# Side-chain swaps in a nanobody against the ribonuclease P protein component

The target is the ribonuclease P protein component from Bacteroidota: MNSQHLPKNMRVRGLKAVHTLFDLGESFFIHPFRVVYVYRGGESLQPVRLLVSVSRRNFRRAVDRNVLKRRIKEGWRKNIGPETEKLKNMDVGLIYVSKKIEQYSSIEDKIIQIIERLNHLNEGSQ

The starting nanobody, numbered sequentially along its chain: DVQLQESGGGLVQAGGSLRLSCAASGSISDFFFVGWWRQAPGKEREFVARILDGKSIYLADSVKGRFTISIDSAENTLALQMNRLKPEDTAVYYCFAMDARDYWGQGTQVTVSS

This is the structural model for those sequences.
Amino acid sequence: MNSQHLPKNMRVRGLKAVHTLFDLGESFFIHPFRVVYVYRGGESLQPVRLLVSVSRRNFRRAVDRNVLKRRIKEGWRKNIGPETEKLKNMDVGLIYVSKKIEQYSSIEDKIIQIIERLNHLNEGSQ
Amino acid sequence: DVQLQESGGGLVQAGGSLRLSCAASGSISDFFFVGWWRQAPGKEREFVARILDGKSIYLADSVKGRFTISIDSAENTLALQMNRLKPEDTAVYYCFAMDARDYWGQGTQVTVSS
């Protein structure tokens, strides 16, 4: 496995978790992302989990979807660190809604903005 | 701007069936998320069913086995087939679609008499 992949405990997985996130979660928009998020609850702090979705209807070719997913996951992995402690027990979905394949630097810049907004939404965790 | 219009609501006896349709001014298949919510008098709007990315279907526990959700590509509509209706299903049913923005229909009344 590539050492740059997100660990399994940092990925949203399972039918109920996906339902809770996408169907019941809260959201906001920072182009090119629709961001959905929800708190899992629980007694112990668990790392933030990520799910990335790139629409098949916007990108017919799997190679294009995989390029975008890889860029998004890498931008997320590089910018999740000690300063994101406030995101504990949060599930986050990044839905790529642009019809253009954005450059990595643009994607990473927006991911940094998303992380900053999520941190501010979670200020009550202090 | 996208507009959603529901149809197919009405009065039906318990145990009966209704089929709701939602027409979109754009292509219904272009949305990442399409689904149905409902709101009974005095209650909050609650999730009923949705399709993610044209493939992933999820239905609320209260309607599983009774309701079916689908996209009719030929008619460009989102459909909700409601079978074995109960008085508890009485509500205004809203079509919902999402990409960068949220889009809601005006709602259609479903009334299930005992």

All structures and binding effects here are computed predictions; none is a laboratory measurement.

## Alanine in place of Ser29

The binder's Ser29, in CDR1, has no lasting contact with the target. Carrying alanine, the design probably binds about as well as the starting nanobody, which remains the incumbent. Alanine makes no lasting contact either, so the lost hydroxyl seems dispensable.

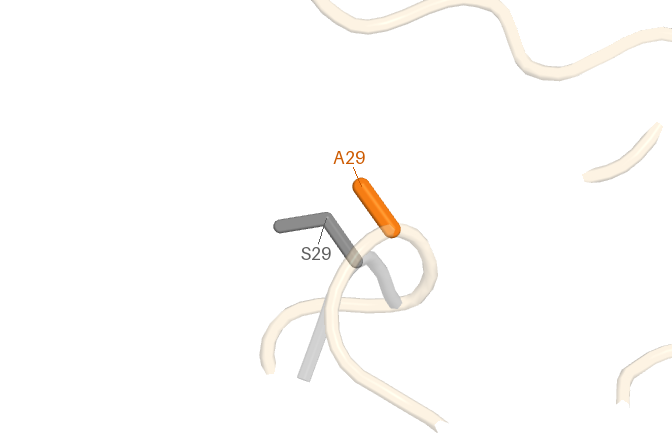
Alanine replaces Ser29, with no target residue close enough to draw; close-ups show old side chains gray, new ones orange and target residues blue. Only one of the repeated predictions is pictured each time, with dashes for its possible hydrogen bonds; the text follows the consensus of the predictions, so the two can differ.

## Leucine in place of Phe32, proline in place of Arg101

Phe32 in CDR1 rests against the target's Phe22, Ser53 and Ile95, while Arg101 in CDR3 grazes its Arg34. This variant is predicted to engage the target less strongly than the incumbent. No reliable pose emerges, and either the smaller leucine or the backbone-constraining proline could be responsible.

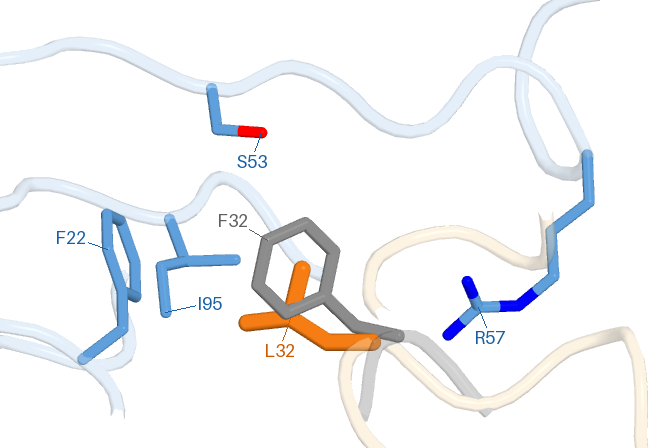
Leucine replaces Phe32, overlaid on the earlier pose near target Phe22, Ser53 and Ile95.

## Proline in place of Tyr58

Tyr58 in CDR2 lies against the target's helical Leu15 and His19. The swap probably impairs binding severely. The placement becomes uncertain; proline removes both the aromatic ring and a backbone NH, so packing and local shape may both suffer.

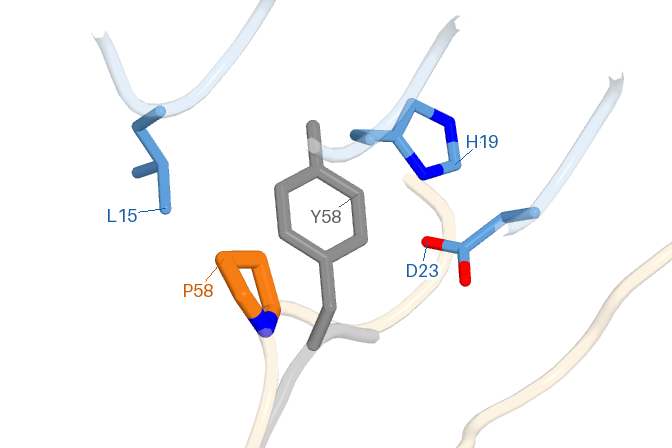
Proline replaces Tyr58, overlaid on the earlier pose near target Leu15 and His19.

## Isoleucine in place of Phe32, glutamine in place of Asp53

Phe32 covers the target's Phe22, Ser53 and Ile95, and Asp53 in CDR2 brushes its Arg56. Predicted affinity comes out behind the incumbent's. Without a dependable pose, the effect of a branched side chain cannot be separated from that of a lost charge.

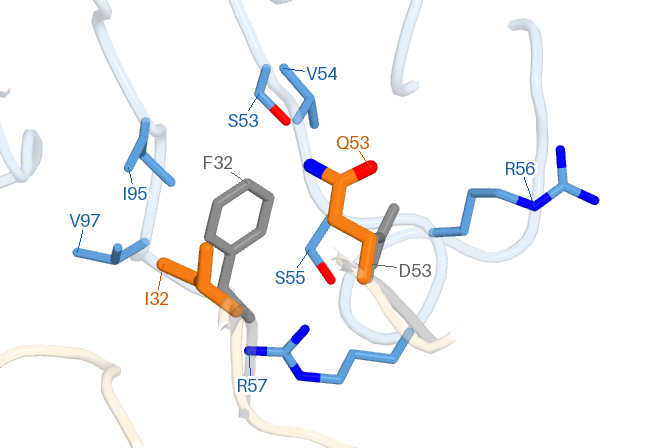
Isoleucine and glutamine replace Phe32 and Asp53, overlaid on the earlier pose near target Ser53, Arg56 and Ile95.

## Arginine in place of Tyr58

Tyr58 supplies the ring against the target's Leu15 and His19. With arginine, the design is probably a far weaker binder than the incumbent, and its pose is unresolved. Since proline also fares badly, the tyrosine itself likely matters.

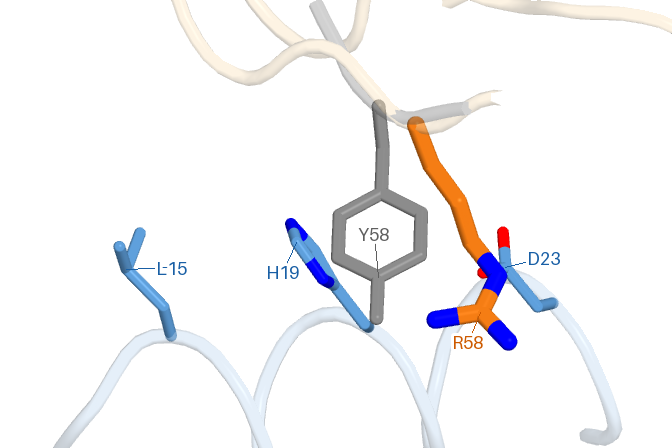
Arginine replaces Tyr58 near target Leu15, His19 and Asp23.

## Asparagine, methionine, tryptophan and proline in place of Phe31, Phe32, Phe33 and Met98

In CDR1, Phe31 skims the target's Arg57, Phe32 meets its Phe22, Ser53 and Ile95, and Phe33 its Asp23. Met98 in CDR3 leans on target Arg34. The variant is expected to engage much less strongly than the incumbent. It has no trustworthy pose, and no swap can be singled out.

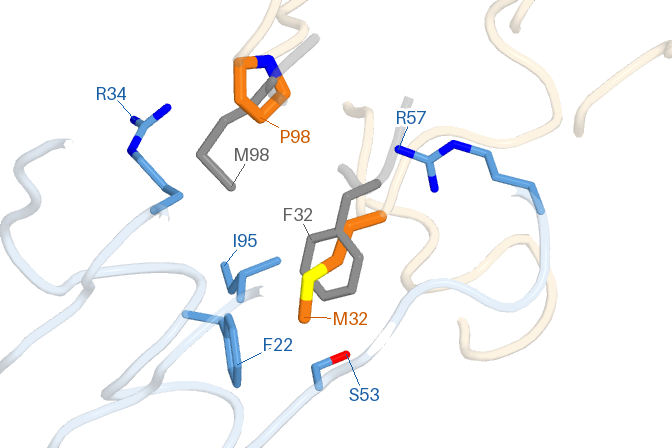
Methionine and proline replace Phe32 and Met98, overlaid on the earlier pose near target Phe22, Arg34 and Ile95.

## Alanine, leucine, isoleucine and glutamate in place of Ser29, Phe32, Leu52 and Asp99

Ser29 has no steady partner, Phe32 and CDR2's Leu52 share the target's Phe22, and CDR3's Asp99 makes a backbone hydrogen bond with target Arg34. Together the swaps probably improve binding, and this design becomes the incumbent.

Ala29 gains a backbone hydrogen bond with target Arg56. Leu32 keeps the contacts with target Phe22, Ser53 and Ile95, and Ile52 shifts to target Leu15 and Val18. Glu99 retains its backbone bond and, perhaps through its extra length, also hydrogen-bonds to target Ser55. The credit belongs to the set, though leucine is evidently tolerable at 32.

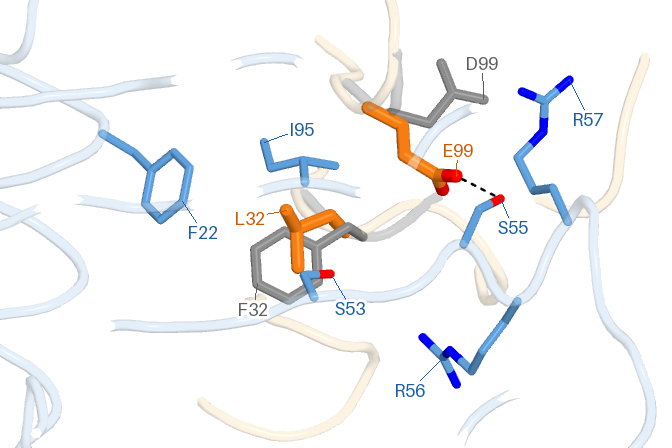
Glutamate and leucine replace Asp99 and Phe32 near target Phe22, Ser55 and Ile95, with the old binder overlaid on the new pose.

## Tyrosine in place of Ile52, phenylalanine in place of Arg101

Ile52 touches the target's Leu15 and Val18, while Arg101 only skirts its Arg34. Predicted affinity comes out ahead, making this the new incumbent. Tyr52 keeps both hydrophobic partners, and Phe101 meets the target's Phe29. Added aromatic surface may help, as may removing a positive charge near an arginine.

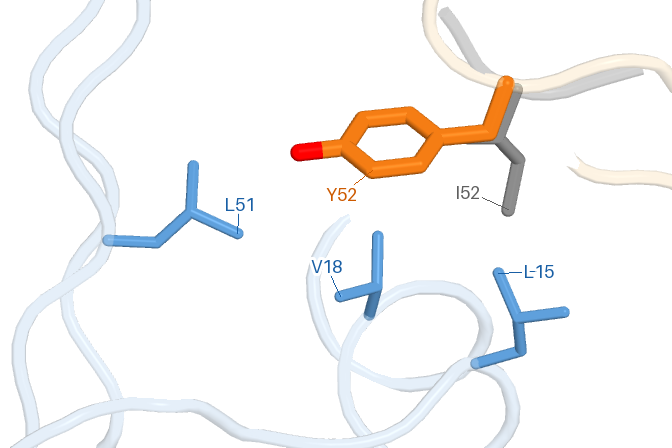
Tyrosine replaces Ile52 near target Leu15, Val18 and Leu51.

## Alanine, isoleucine, aspartate and asparagine in place of Phe33, Tyr52, Glu99 and Asp102

Phe33 now contacts the target's Val18 and Phe22, and Tyr52 its Leu15 and Val18. Glu99 bonds to target Ser55 and Arg34, and CDR3's Asp102 forms a salt bridge with that arginine. Carrying these swaps, the binder is probably far weaker than the incumbent.

Ala33 loses touch, Ile52 moves toward target Phe22, Asp99 trades target Ser55 for a salt bridge with Arg57, and Asn102 offers only a hydrogen bond. The losses plausibly outweigh the new bridge.

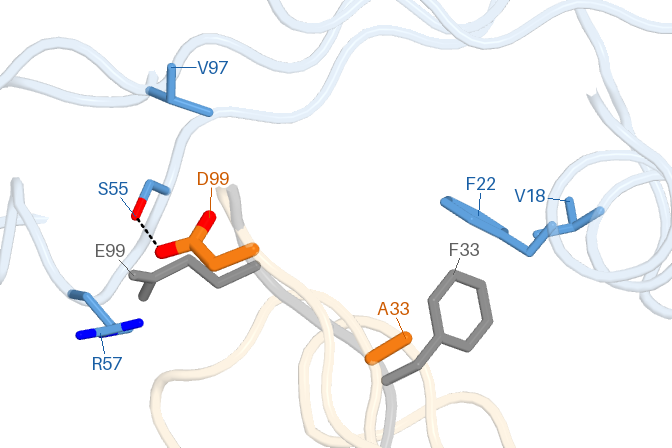
Aspartate and alanine replace Glu99 and Phe33 near target Val18, Phe22, Ser55 and Arg57.

## Glutamate in place of Arg50

Arg50 in CDR2 rests on the target's His19 and hydrogen-bonds to it. The variant is predicted to engage more strongly and takes over as the incumbent. Glu50 keeps the hydrogen bond, and Tyr58 gains target Lys16. Yet Glu50 also sits near the like-charged target Asp23, so local contacts do not fully explain the gain. A more negative binder may suit this basic target.

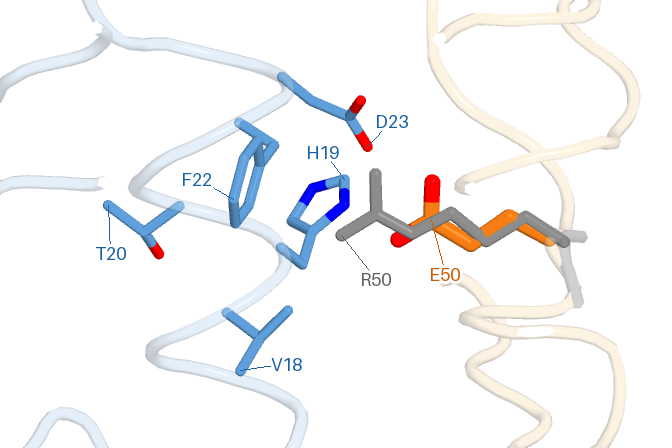
Glutamate replaces Arg50 near target His19 and Asp23.

## Proline, phenylalanine, asparagine and lysine in place of Ala29, Leu32, Glu50 and Ser56

Ala29 has a backbone bond with the target's Arg56, Leu32 meets its Phe22, Ser53 and Ile95, Glu50 bonds to its His19, and CDR2's Ser56 touches its Leu15. The combination probably impairs binding greatly.

Pro29 loses the backbone bond, Phe32 exchanges target Ile95 for Leu51, Asn50 switches to target Asp23, and Lys56 hardly reaches Leu15. Any of these could contribute.

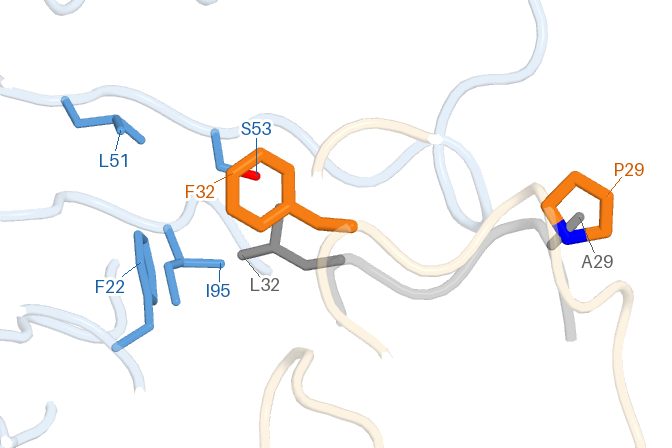
Phenylalanine and proline replace Leu32 and Ala29 near target Phe22, Leu51, Ser53 and Ile95.

## Leucine in place of Ile57, valine in place of Ala100

Ile57 in CDR2 grazes the target's Leu15; Ala100 in CDR3 touches its Val97 and makes a backbone bond with its Arg34. Computed affinity falls behind the incumbent's. These contacts survive and Val100 adds target Phe29, so they leave the decline unexplained.

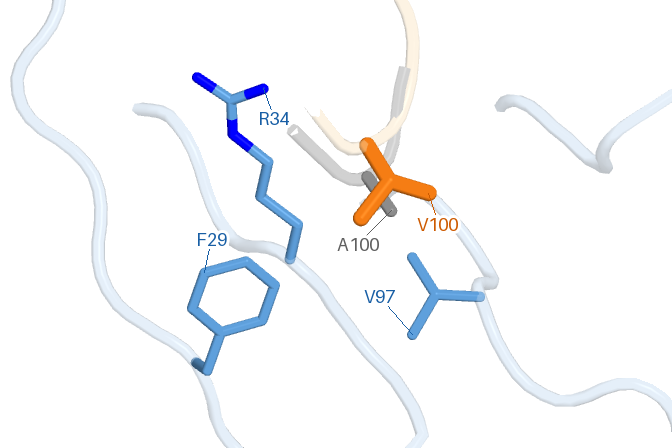
Valine replaces Ala100 near target Phe29, Arg34 and Val97.

## Lysine in place of Tyr52, aspartate in place of Tyr58

Tyr52 covers the target's Val18, and Tyr58 its Leu15, Lys16 and His19. With both swaps, the design is probably a much weaker binder than the incumbent. No clear pose is found; charged groups are likely poor substitutes for rings along this partly hydrophobic helix.

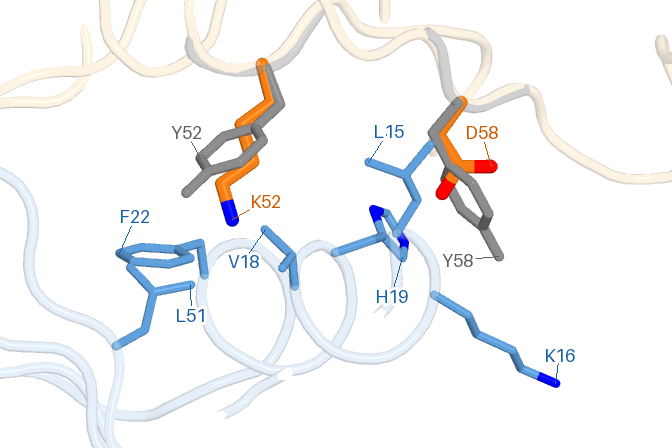
Aspartate and lysine replace Tyr58 and Tyr52, overlaid on the earlier pose near target Leu15, Val18 and His19.

## Asparagine in place of Leu32

Leu32 nestles against the target's Phe22, Ser53 and Ile95. The variant is predicted to engage far less strongly than the incumbent. Asn32 hydrogen-bonds to target Ser53 and the backbone of Val54 and Arg56, but leaves Phe22 and Ile95. Because the two side chains are similar in size, this single swap suggests that polar bonds cannot repay the lost hydrophobic contact.

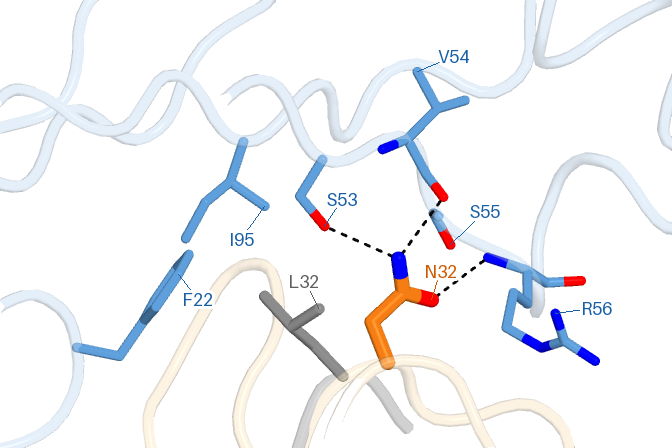
Asparagine replaces Leu32 near target Phe22, Ser53, Val54, Arg56 and Ile95.

## Valine in place of Phe33, phenylalanine in place of Met98

Phe33 lies against the target's Val18 and Phe22, and Met98 now against its Phe22 and Ile95. The pair probably weakens binding sharply. The pose is uncertain, but a rigid ring might fit poorly where flexible methionine sits.

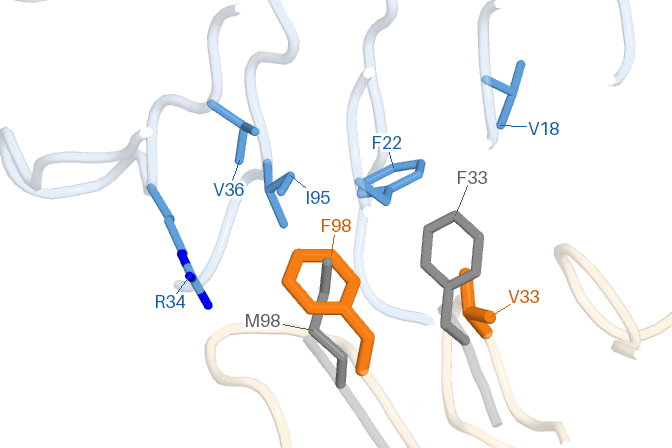
Phenylalanine and valine replace Met98 and Phe33 near target Val18, Phe22 and Ile95.

## Leucine, threonine, asparagine and histidine in place of Asp30, Phe31, Leu32 and Phe96

In CDR1, Asp30 forms a salt bridge with the target's Arg56, Phe31 contacts its Arg56 and Arg57, and Leu32 covers its hydrophobic patch. CDR3's Phe96 brushes target Asp23. Predicted affinity lands far behind the incumbent's, with no credible pose. Asn32 is costly alone, so this says little about the other swaps.

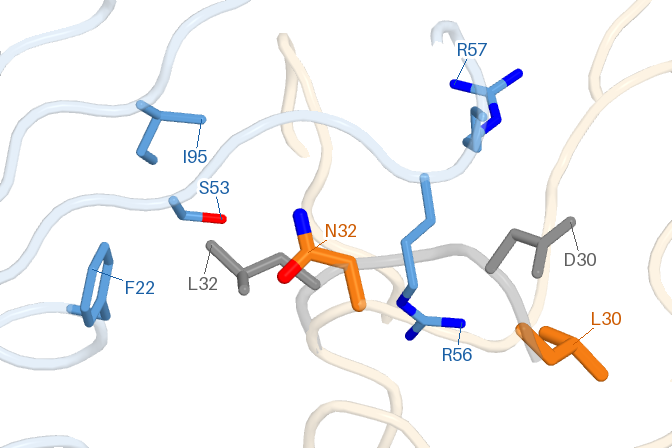
Asparagine and leucine replace Leu32 and Asp30, overlaid on the earlier pose near target Phe22, Arg56 and Ile95.

## Alanine in place of Phe33

Phe33 spans the target's Val18 and Phe22. Carrying alanine, the binder is probably weaker than the incumbent. Ala33 holds neither partner, and although Tyr52 picks up target His19 and Phe22, that apparently does not make up the loss.

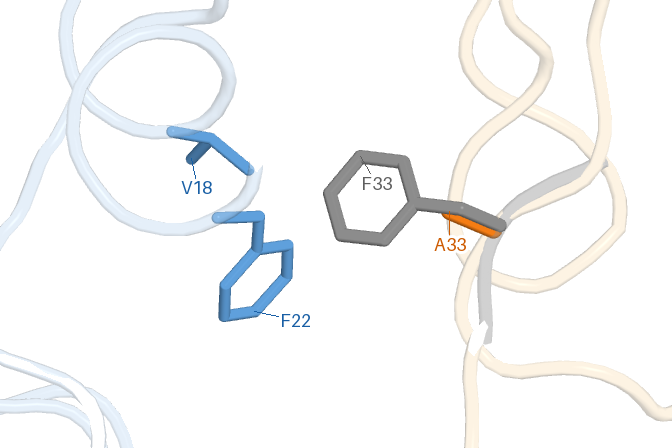
Alanine replaces Phe33 near target Val18 and Phe22.

## Valine in place of Phe33, methionine in place of Ser56

Phe33 touches the target's Val18 and Phe22, and Ser56 its Leu15. This variant is expected to engage about as strongly as the incumbent, which stays. Val33 keeps Phe22, Met56 keeps Leu15, and Tyr52 again gains target His19 and Phe22. Valine may suffice at 33, casting suspicion on Phe98 in the earlier pairing, though Met56 could be compensating.

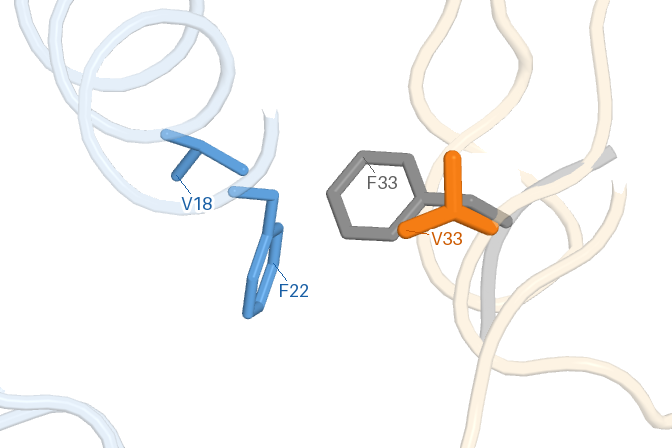
Valine replaces Phe33 near target Val18 and Phe22.

## Leucine in place of both Asp53 and Tyr58

Asp53 now has a salt bridge and a backbone bond with the target's Arg56; Tyr58 contacts its Leu15, Lys16 and His19. The swaps probably impair binding heavily. Leu53 keeps only the backbone bond and Leu58 loses Lys16, so either the missing charge or the missing ring could be the cause.

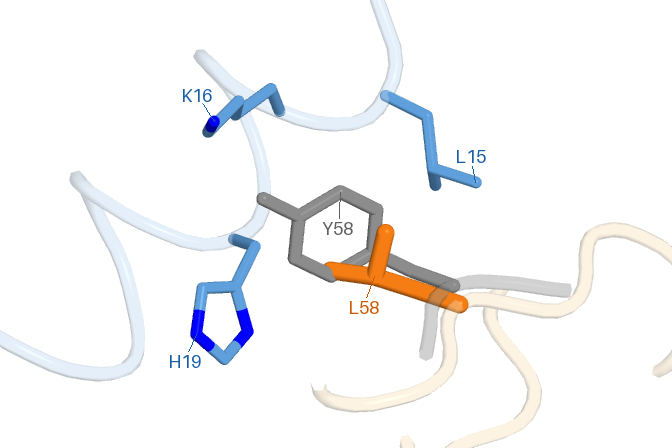
Leucine replaces Tyr58 near target Leu15, Lys16 and His19.

## What this target wants from a binder

The best design carries Ala29, Leu32, Glu50, Tyr52, Glu99 and Phe101. It has a confidently modelled interface and is predicted to bind far better than the starting nanobody.

Its sequence: DVQLQESGGGLVQAGGSLRLSCAASGSIADFLFVGWWRQAPGKEREFVAEIYDGKSIYLADSVKGRFTISIDSAENTLALQMNRLKPEDTAVYYCFAMEAFDYWGQGTQVTVSS

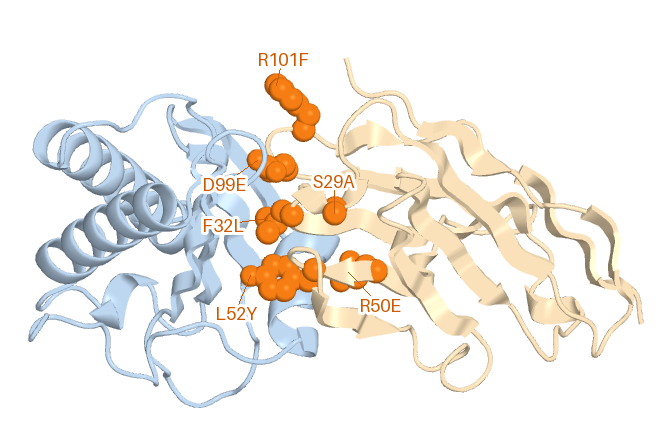
The final complex shows the target in pale blue and the binder in pale orange, with changed side chains as orange spheres.

The predictions favor hydrophobic cover for the target's Phe22, Ile95 and Val18, supplied by the binder's Leu32, Phe33 and Met98. Position 32 needs a nonpolar side chain, and 33 appears to need more than alanine. Along the target's helix, they favor Tyr58 against Leu15, Lys16 and His19, with Tyr52 on Val18.

Around this core they favor acidic binder residues: Asp30 and Asp53 at target Arg56, Asp102 at Arg34, Glu99 at Ser55 and Glu50 at His19. Of these, only Glu50 is tested alone.

They argue against replacing Tyr58, making position 32 polar or trimming 33 to alanine. Designs that introduce proline or remove the acids facing target arginines also fare poorly, though mostly alongside other swaps.